The target is a DUF3862 domain-containing protein from Lacticaseibacillus pantheris.

Target sequence: MKTDRKNDITLDAYNKITTSTSYDDVNKQLGEPNSINESVFSGTTTLIAVYMNKDMTQFATITFTNNAVSSKTETNLK

Starting minibinder sequence: QYRFYLRPPEGDEPEVPLNEDAIQAGVDFLRANGRDEHADELPDAIRKSKYPKMYAVIVAKLAQAAEGLPEEAARQAANNVDYLLREIQ

Predicted complex (target, then binder):
């Protein structure tokens, strides 16, 4: 059974996500994302995960390259 | 190999305005990546869907994240919006 994210994500939790953190480890810290989009190009796997807080005005977007955080952005996290 | 997943939040969407700029960002992203039919479909598909506010954000964030990707990876991300369109209709 899928486990919903219990709490909204905070700016502090987002800031603690470091480059090269794995997808599973990010989800242990942030909970399950609302959306993922994964593709493979020339042996490289790119996964884009969107984590939305309940108010739908606060989000984090984390991009993984070969299962390692390669970039992150946030909007309105507190 | 492609993986796509949507998990709407629990309950009804909050009473915030539908973000029209987010929808337009998704349209522009699809069009820039050769997905003109999907770009044409996207606004109505989102507006008529069960979670239009969430889907608008998701497509805008996909577009933003794709800006940092190589051209072919961005094109594949845009192609994956087809799964979003099928899911929400």
């Amino acid at each position: 059974m899928k486990t919903d994210r219990k709490n909204d994500i905070t700016l502090d939790a987002y800031n603690k996500i470091t480059t090269s953190t794995s997808y599973d480890d990010v989800n242990k810290q942030l909970g399950e994302p609302n959306s993922i989009n994964e593709s493979v190009f020339s042996g490289t796997t790119t996964l884009i995960a969107v984590y939305m807080n309940k108010d739908m005005t606060q989000f984090a977007t984390i991009t993984f390259t070969n299962n390692a955080v390669s970039s992150k952005t946030e909007t309105n996290l507190k | 190999q492609y993986r796509f997943y949507l998990r709407p939040p629990e309950g009804d969407e909050p009473e915030v305005p539908l973000n029209e700029d987010a929808i337009q960002a998704g349209v522009d992203f699809l069009r820039a990546n050769g997905r003109d039919e999907h770009a044409d479909e996207l606004p109505d598909a989102i507006r008529k869907s069960k979670y239009p506010k969430m889907y608008a954000v998701i497509v805008a964030k996909l577009a933003q994240a794709a800006e940092g990707l190589p051209e072919e990876a961005a094109r594949q991300a845009a192609n994956n919006v087809d799964y979003l369109l099928r899911e929400i209709q």

All structures and binding effects described here are computed predictions, not experimental observations.

## Trial 1

The binder receives L6E and E72L. L6, in strand 1, grazes target N34 and S35, while E72, in helix 4, rests against target F41. Checked in silico, the pair looks like a large downgrade and is discarded. Both new residues keep similar contacts, but binder N80 loses its hydrogen bonds to target N37 and E38. The cause may be indirect, and neither change can be singled out.

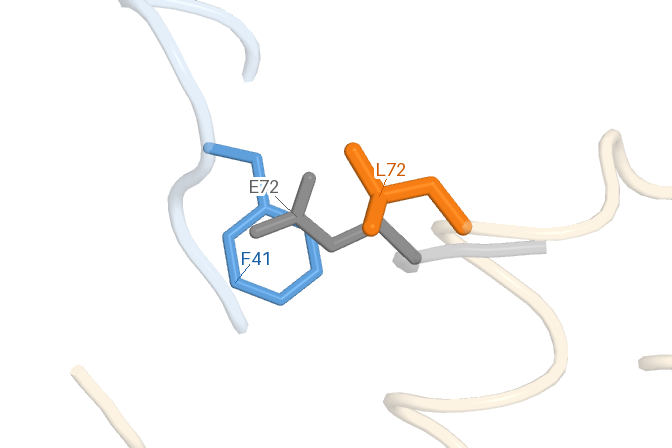
E72L beside target F41, with the old side chain gray, the new one orange and target residues blue. Only one of the repeated predictions is pictured each time, with dashes for its possible hydrogen bonds; only those that persist from model to model count as bonds in the text.

## Trial 2

Y5T and R7H alter strand 1 and the following loop. Y5 and R7 pair through their backbones with target I36 and N34, and R7 forms a salt bridge with target E32. When both changes enter the starting design, predicted binding is essentially unchanged, and neither is kept. The salt bridge disappears but the backbone bonds survive, suggesting that strand pairing matters more here than these side chains.

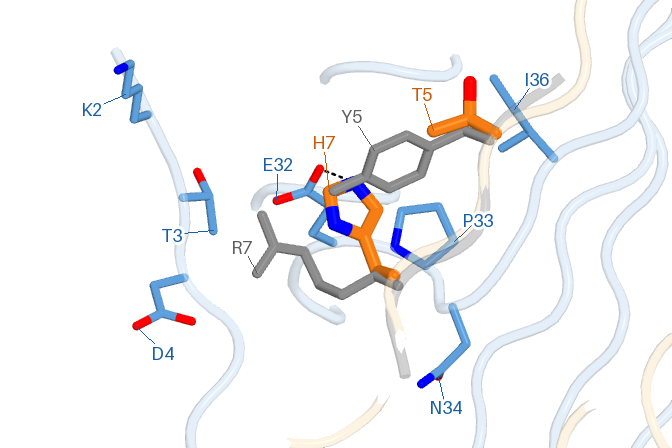
R7H and Y5T near target E32, N34 and I36.

## Trial 3

A60M and K61G lie in helix 3, where A60 has no steady target contact and K61 leans on target F59. The double change helps predicted binding, giving a new best design so far. M60 now packs against F59, while G61 only brushes target V50 and T61. Methionine plausibly suits the aromatic ring and glycine may relieve crowding, but their contributions are not separated.

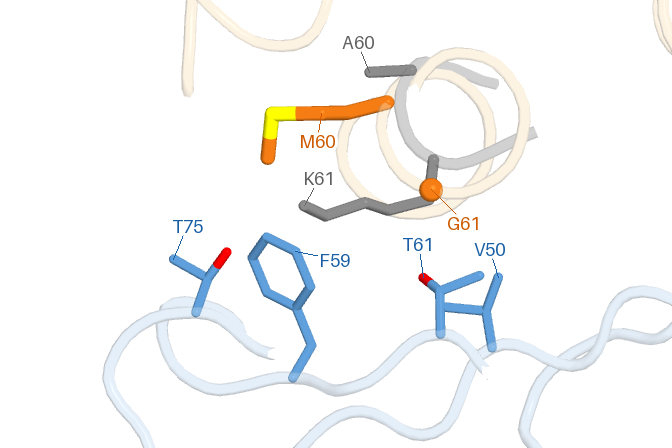
K61G and A60M with target V50, F59, T61 and T75.

## Trial 4

L62D replaces a helix 3 leucine lying against target N37 and I48, and L69F replaces a loop leucine touching target T46. Per the model, binding moves downward relative to the best design so far, so both are dropped. D62 hardly reaches its former partners, and F69 meets target T63 instead of T46. A short, charged side chain is probably a poor match for hydrophobic I48.

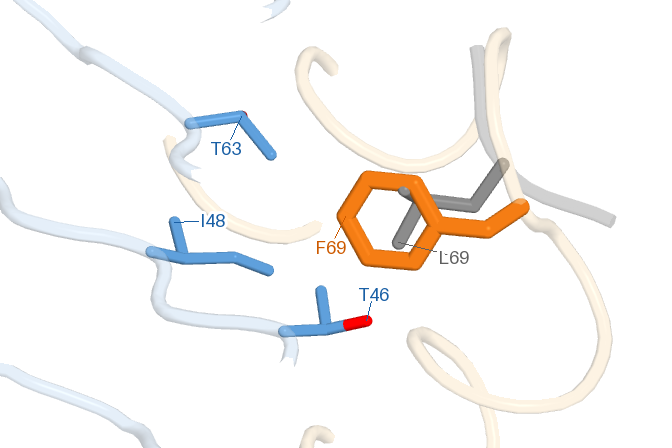
L69F among target T46, I48 and T63.

## Trial 5

The changes are M54R in helix 3 and A77M in helix 4. M54 contacts target M52 and M56, whereas A77 only skims target N37 and I48. In silico, this looks like an upgrade, and both are carried forward. R54 keeps both methionine contacts, presumably through its aliphatic stem. M77 reaches target N37, E38, S39, T46 and I48, with a backbone hydrogen bond to N37. Filling this space may explain the gain, although M77 is not tested alone.

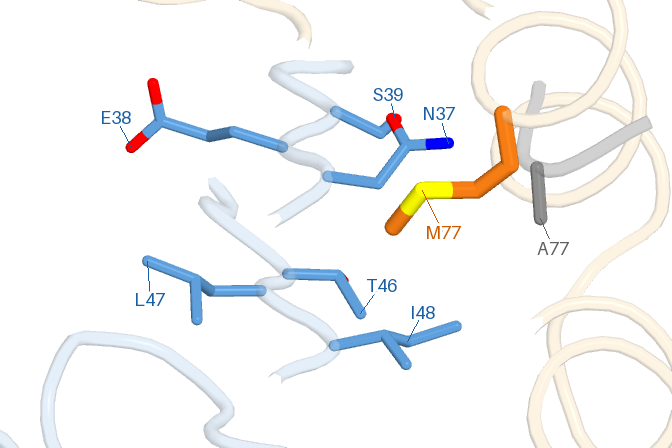
A77M with target N37, E38, S39, T46 and I48.

## Trial 6

Q1E and I88V sit at opposite ends of the binder, where neither original residue touches the target consistently. With both introduced into the best design so far, predicted binding is weakened, and the pair is set aside. The replacements make no steady contact either, so the interface offers no explanation.

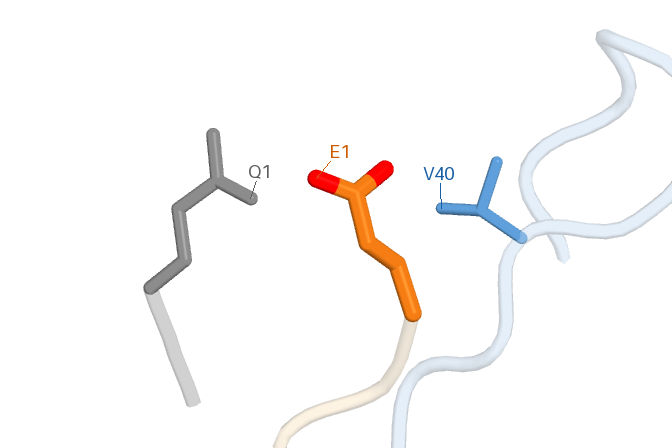
Q1E near target V40, with the old binder laid onto the new pose.

## Trial 7

Q1E is now paired with N80F in helix 4. Q1 has no steady partner, while N80 packs against target N37 and hydrogen-bonds to it and to the target E38 backbone. The combination helps predicted binding and becomes the best design so far. F80 only grazes N37, but E1 pairs with the target V40 backbone, and binder Y2 gains packing and a hydrogen bond with N37. Longer strand pairing is a plausible reason. Since Q1E made no such bond in trial 6, its effect appears to depend on context.

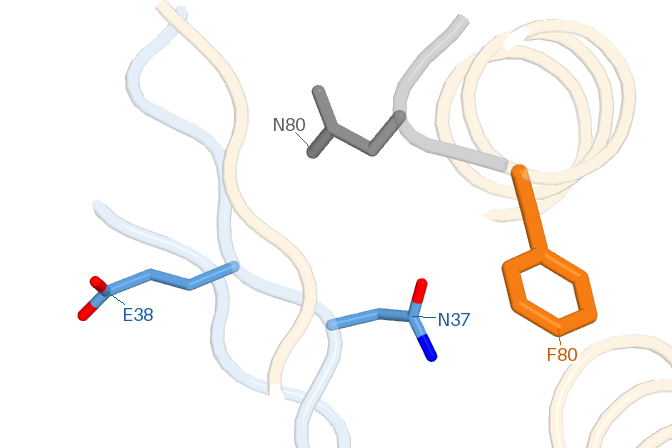
N80F beside target N37 and E38.

## Trial 8

R7P and G68A both alter loops. R7 pairs with the target N34 backbone and lies near the like-charged target R5, while G68 has no steady contact. Per the model, binding moves sharply downward, and neither change is retained. P7 touches target T3 and N34 but loses the backbone bond, and A68 brushes target S71. Proline lacks an amide hydrogen, which could explain why histidine was tolerated here while this variant is not, though G68A may contribute.

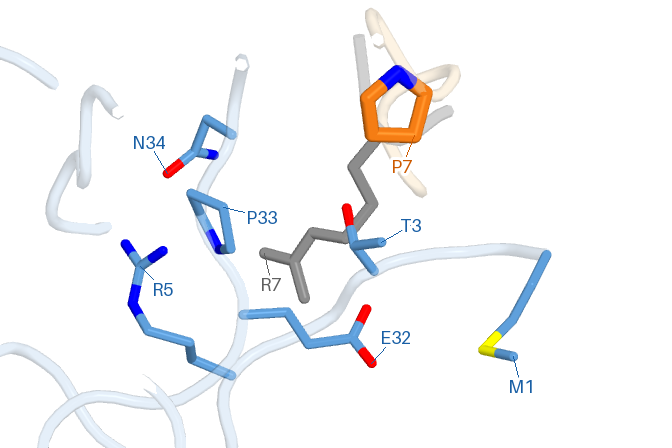
R7P near target T3, R5, E32 and N34.

## Trial 9

D12N, in a loop, and K48R, in helix 2, replace binder residues without steady target contacts. Checked computationally, the pair looks like a wash and is not adopted. Both positions remain out of contact, as fits conservative substitutions away from the interface.

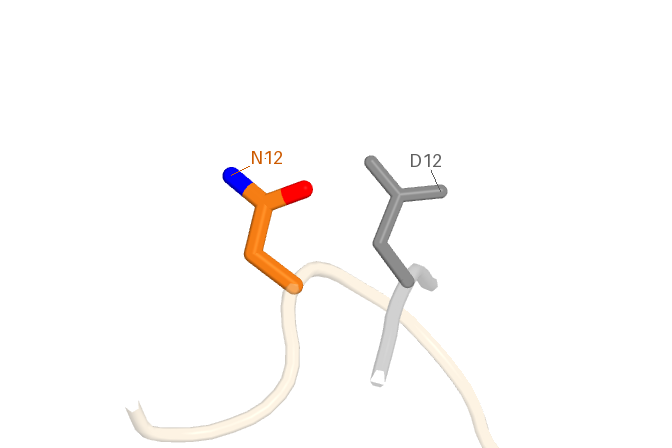
D12N, with the old binder laid onto the new pose and no target residue close enough to draw.

## Trial 10

Y2L replaces the strand 1 tyrosine that packs against and hydrogen-bonds to target N37, and P8I replaces a loop proline grazing target T3. When these enter the best design so far, predicted binding is greatly weakened, so they are rejected. L2 contacts target S39 instead, I8 makes only glancing contacts, and binder F4 leaves target S35. Leucine cannot supply tyrosine's side-chain hydrogen bond, and removing proline may also loosen the loop.

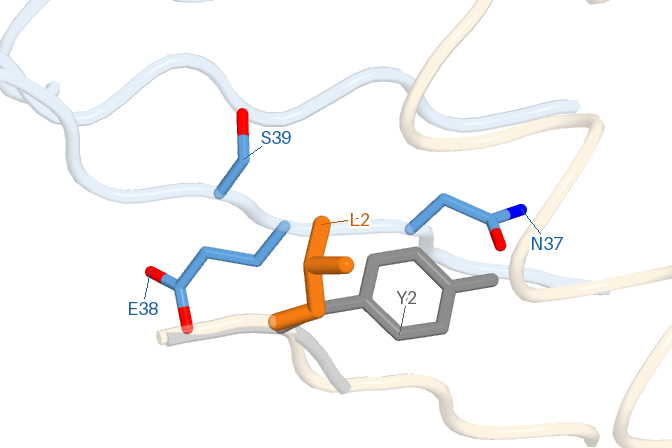
Y2L with target N37, E38 and S39.

## Trial 11

The changes are I58T and L85A. I58, in helix 3, lies against target S35 and M52, while L85, in helix 4, has no steady target contact. Together they are neutral for predicted binding and are not kept. T58 hydrogen-bonds to S35, and A85 stays out of contact. The new polar bond may offset the lost hydrophobic packing.

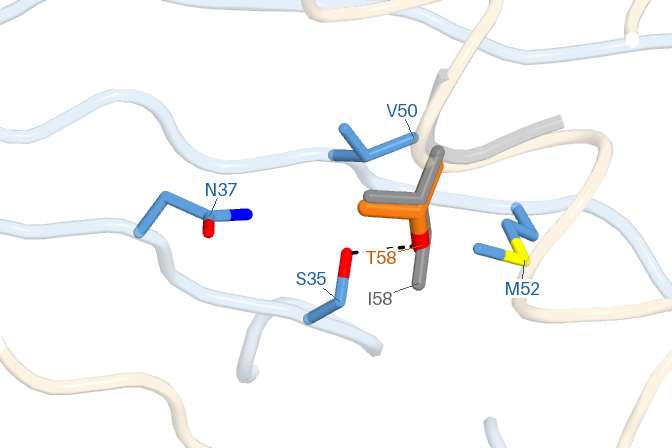
I58T among target S35, N37, V50 and M52.

## Trial 12

R3Q and P14I alter strand 1 and a loop. R3 holds target E38 through backbone pairing, packing and a salt bridge, and P14 rests on target M56. Per the model, binding falls steeply, and both are discarded. I14 still contacts M56, but the pose shifts, Q3 barely reaches E38, and binder E1 and Y2 lose their bonds to the target. Removing the positive charge opposite E38 may unsettle this end of the strand.

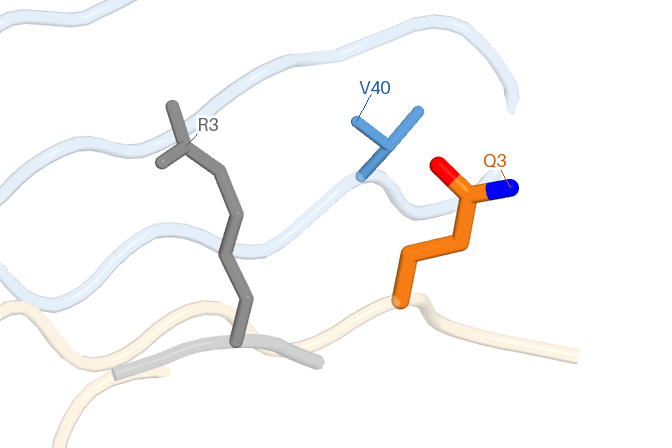
R3Q near target V40, with the old binder laid onto the new pose.

## Trial 13

V16S changes a loop residue that skims target M56, and F80N restores asparagine where phenylalanine skims target N37. In silico, this looks like a major downgrade and is dropped. S16 makes only light contacts, while N80 packs against N37 and hydrogen-bonds to target S39. However, the pose shifts, and binder E1 and Y2 lose their hold on target V40 and N37. The local gain apparently cannot make up for the disturbed strand pairing.

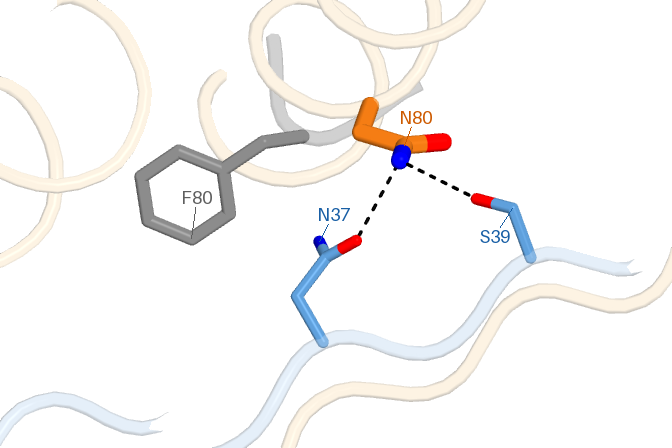
F80N with target N37 and S39.

## Trial 14

E10L and L69I both fall in loops. E10 touches target T3, and L69 lightly contacts target T46, T63 and T65. With the two added to the best design so far, predicted binding is weakened, so neither is kept. L10 still meets T3, I69 has no steady contact, and binder Y2 moves from target N37 to S39 and F41. That rearrangement may matter, though its cause is unclear.

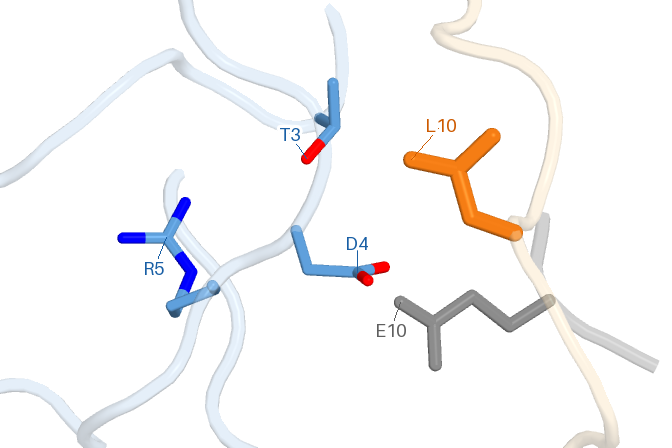
E10L near target T3, D4 and R5.

## Trial 15

P8V replaces the loop proline grazing target T3, and G61V replaces the helix 3 glycine grazing target V50 and T61. The double change badly hurts predicted binding and is rejected. V8 brushes target N34, and V61 packs against target V50, F59 and T61, yet binder Y2 and F4 lose target N37 and S35, respectively. A branched side chain may wedge the helix away from the sheet. Alternatively, losing P8 may be costly, as trial 10 also suggests.

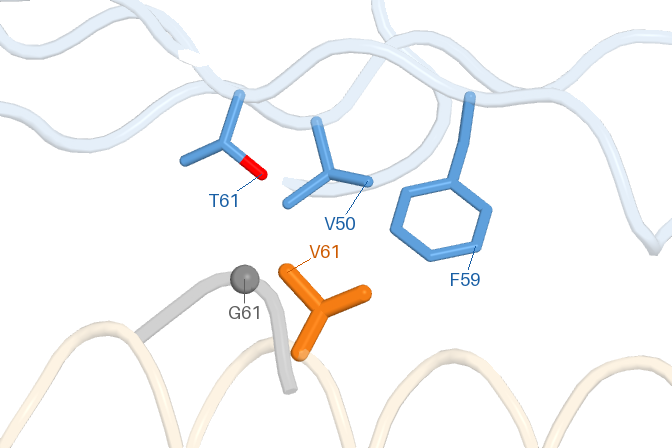
G61V facing target V50, F59 and T61.

## Trial 16

F4Y alters a strand 1 residue lying on target S35 and N37. Q76E alters a helix 4 residue that contacts target N37, E38, S39 and I48 and hydrogen-bonds to S39 and the target T46 backbone. Per the model, binding moves far downward, and both are dropped. Y4 retains only N37, and E76 only its packing against S39. Glutamate cannot donate a hydrogen bond to a backbone carbonyl and may be repelled by E38, although the added tyrosine hydroxyl could also interfere.

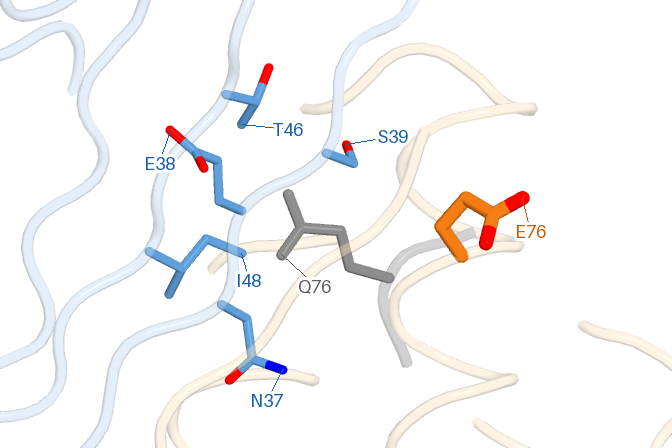
Q76E among target N37, E38, S39, T46 and I48.

## Trial 17

V16M, in a loop, and F80V, in helix 4, replace residues that lightly touch target M56 and N37, respectively. Checked in silico, the pair looks like a large downgrade and is not retained. Both new side chains pack more closely on those partners, but binder Y2 loses N37 and F4 loses target S35. F80 may support the strand indirectly, though both trials that replace it also change V16.

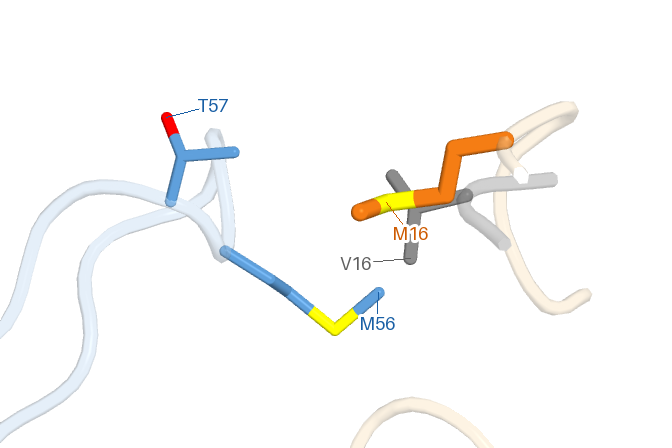
V16M beside target M56 and T57.

## Overall best design

The best design comes from trial 7 and carries Q1E, M54R, A60M, K61G, A77M and N80F. It is predicted to bind far better than the start, with a confidently modelled interface.

Final sequence: EYRFYLRPPEGDEPEVPLNEDAIQAGVDFLRANGRDEHADELPDAIRKSKYPKRYAVIVMGLAQAAEGLPEEAARQMANFVDYLLREIQ

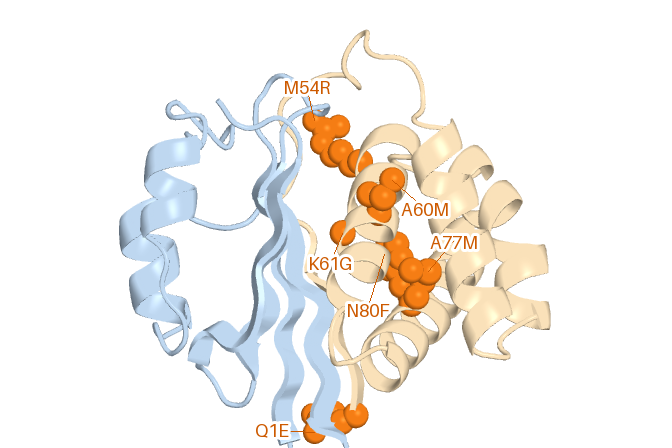
The final complex, with the target pale blue, the binder pale orange and side chains that differ from the start as orange spheres.

## What the target wants

The predictions favor a binder strand that pairs through positions 1, 3, 5 and 7 with the backbone of target V40, E38, I36 and N34. Its preferred side chains are a hydrogen-bonding aromatic at 2 for target N37, a positive charge at 3 for target E38, and phenylalanine at 4 over target S35 and N37. Positions 5 and 7 tolerate threonine and histidine.

On helix 3, the predictions favor hydrophobic or long aliphatic side chains at 54, 57 and 60 against target M52, M56 and F59, and nonpolar residues at 62 and 65 against target I48. Position 58 accepts isoleucine or threonine, and 61 seems best kept small. Binder Q64 supplies hydrogen bonds to target T73 and T75. On helix 4, a neutral amide at 76 suits target S39 and the T46 backbone. M77 and F80 both arrive with predicted gains, although neither is a firm target contact in the final model.

The predictions argue against proline at 7, acidic residues at 62 or 76, and replacing P8 or F80, with the caveat that every change was tested alongside another. Above all, they disfavor added local packing that comes at the cost of strand pairing or the bond between binder Y2 and target N37.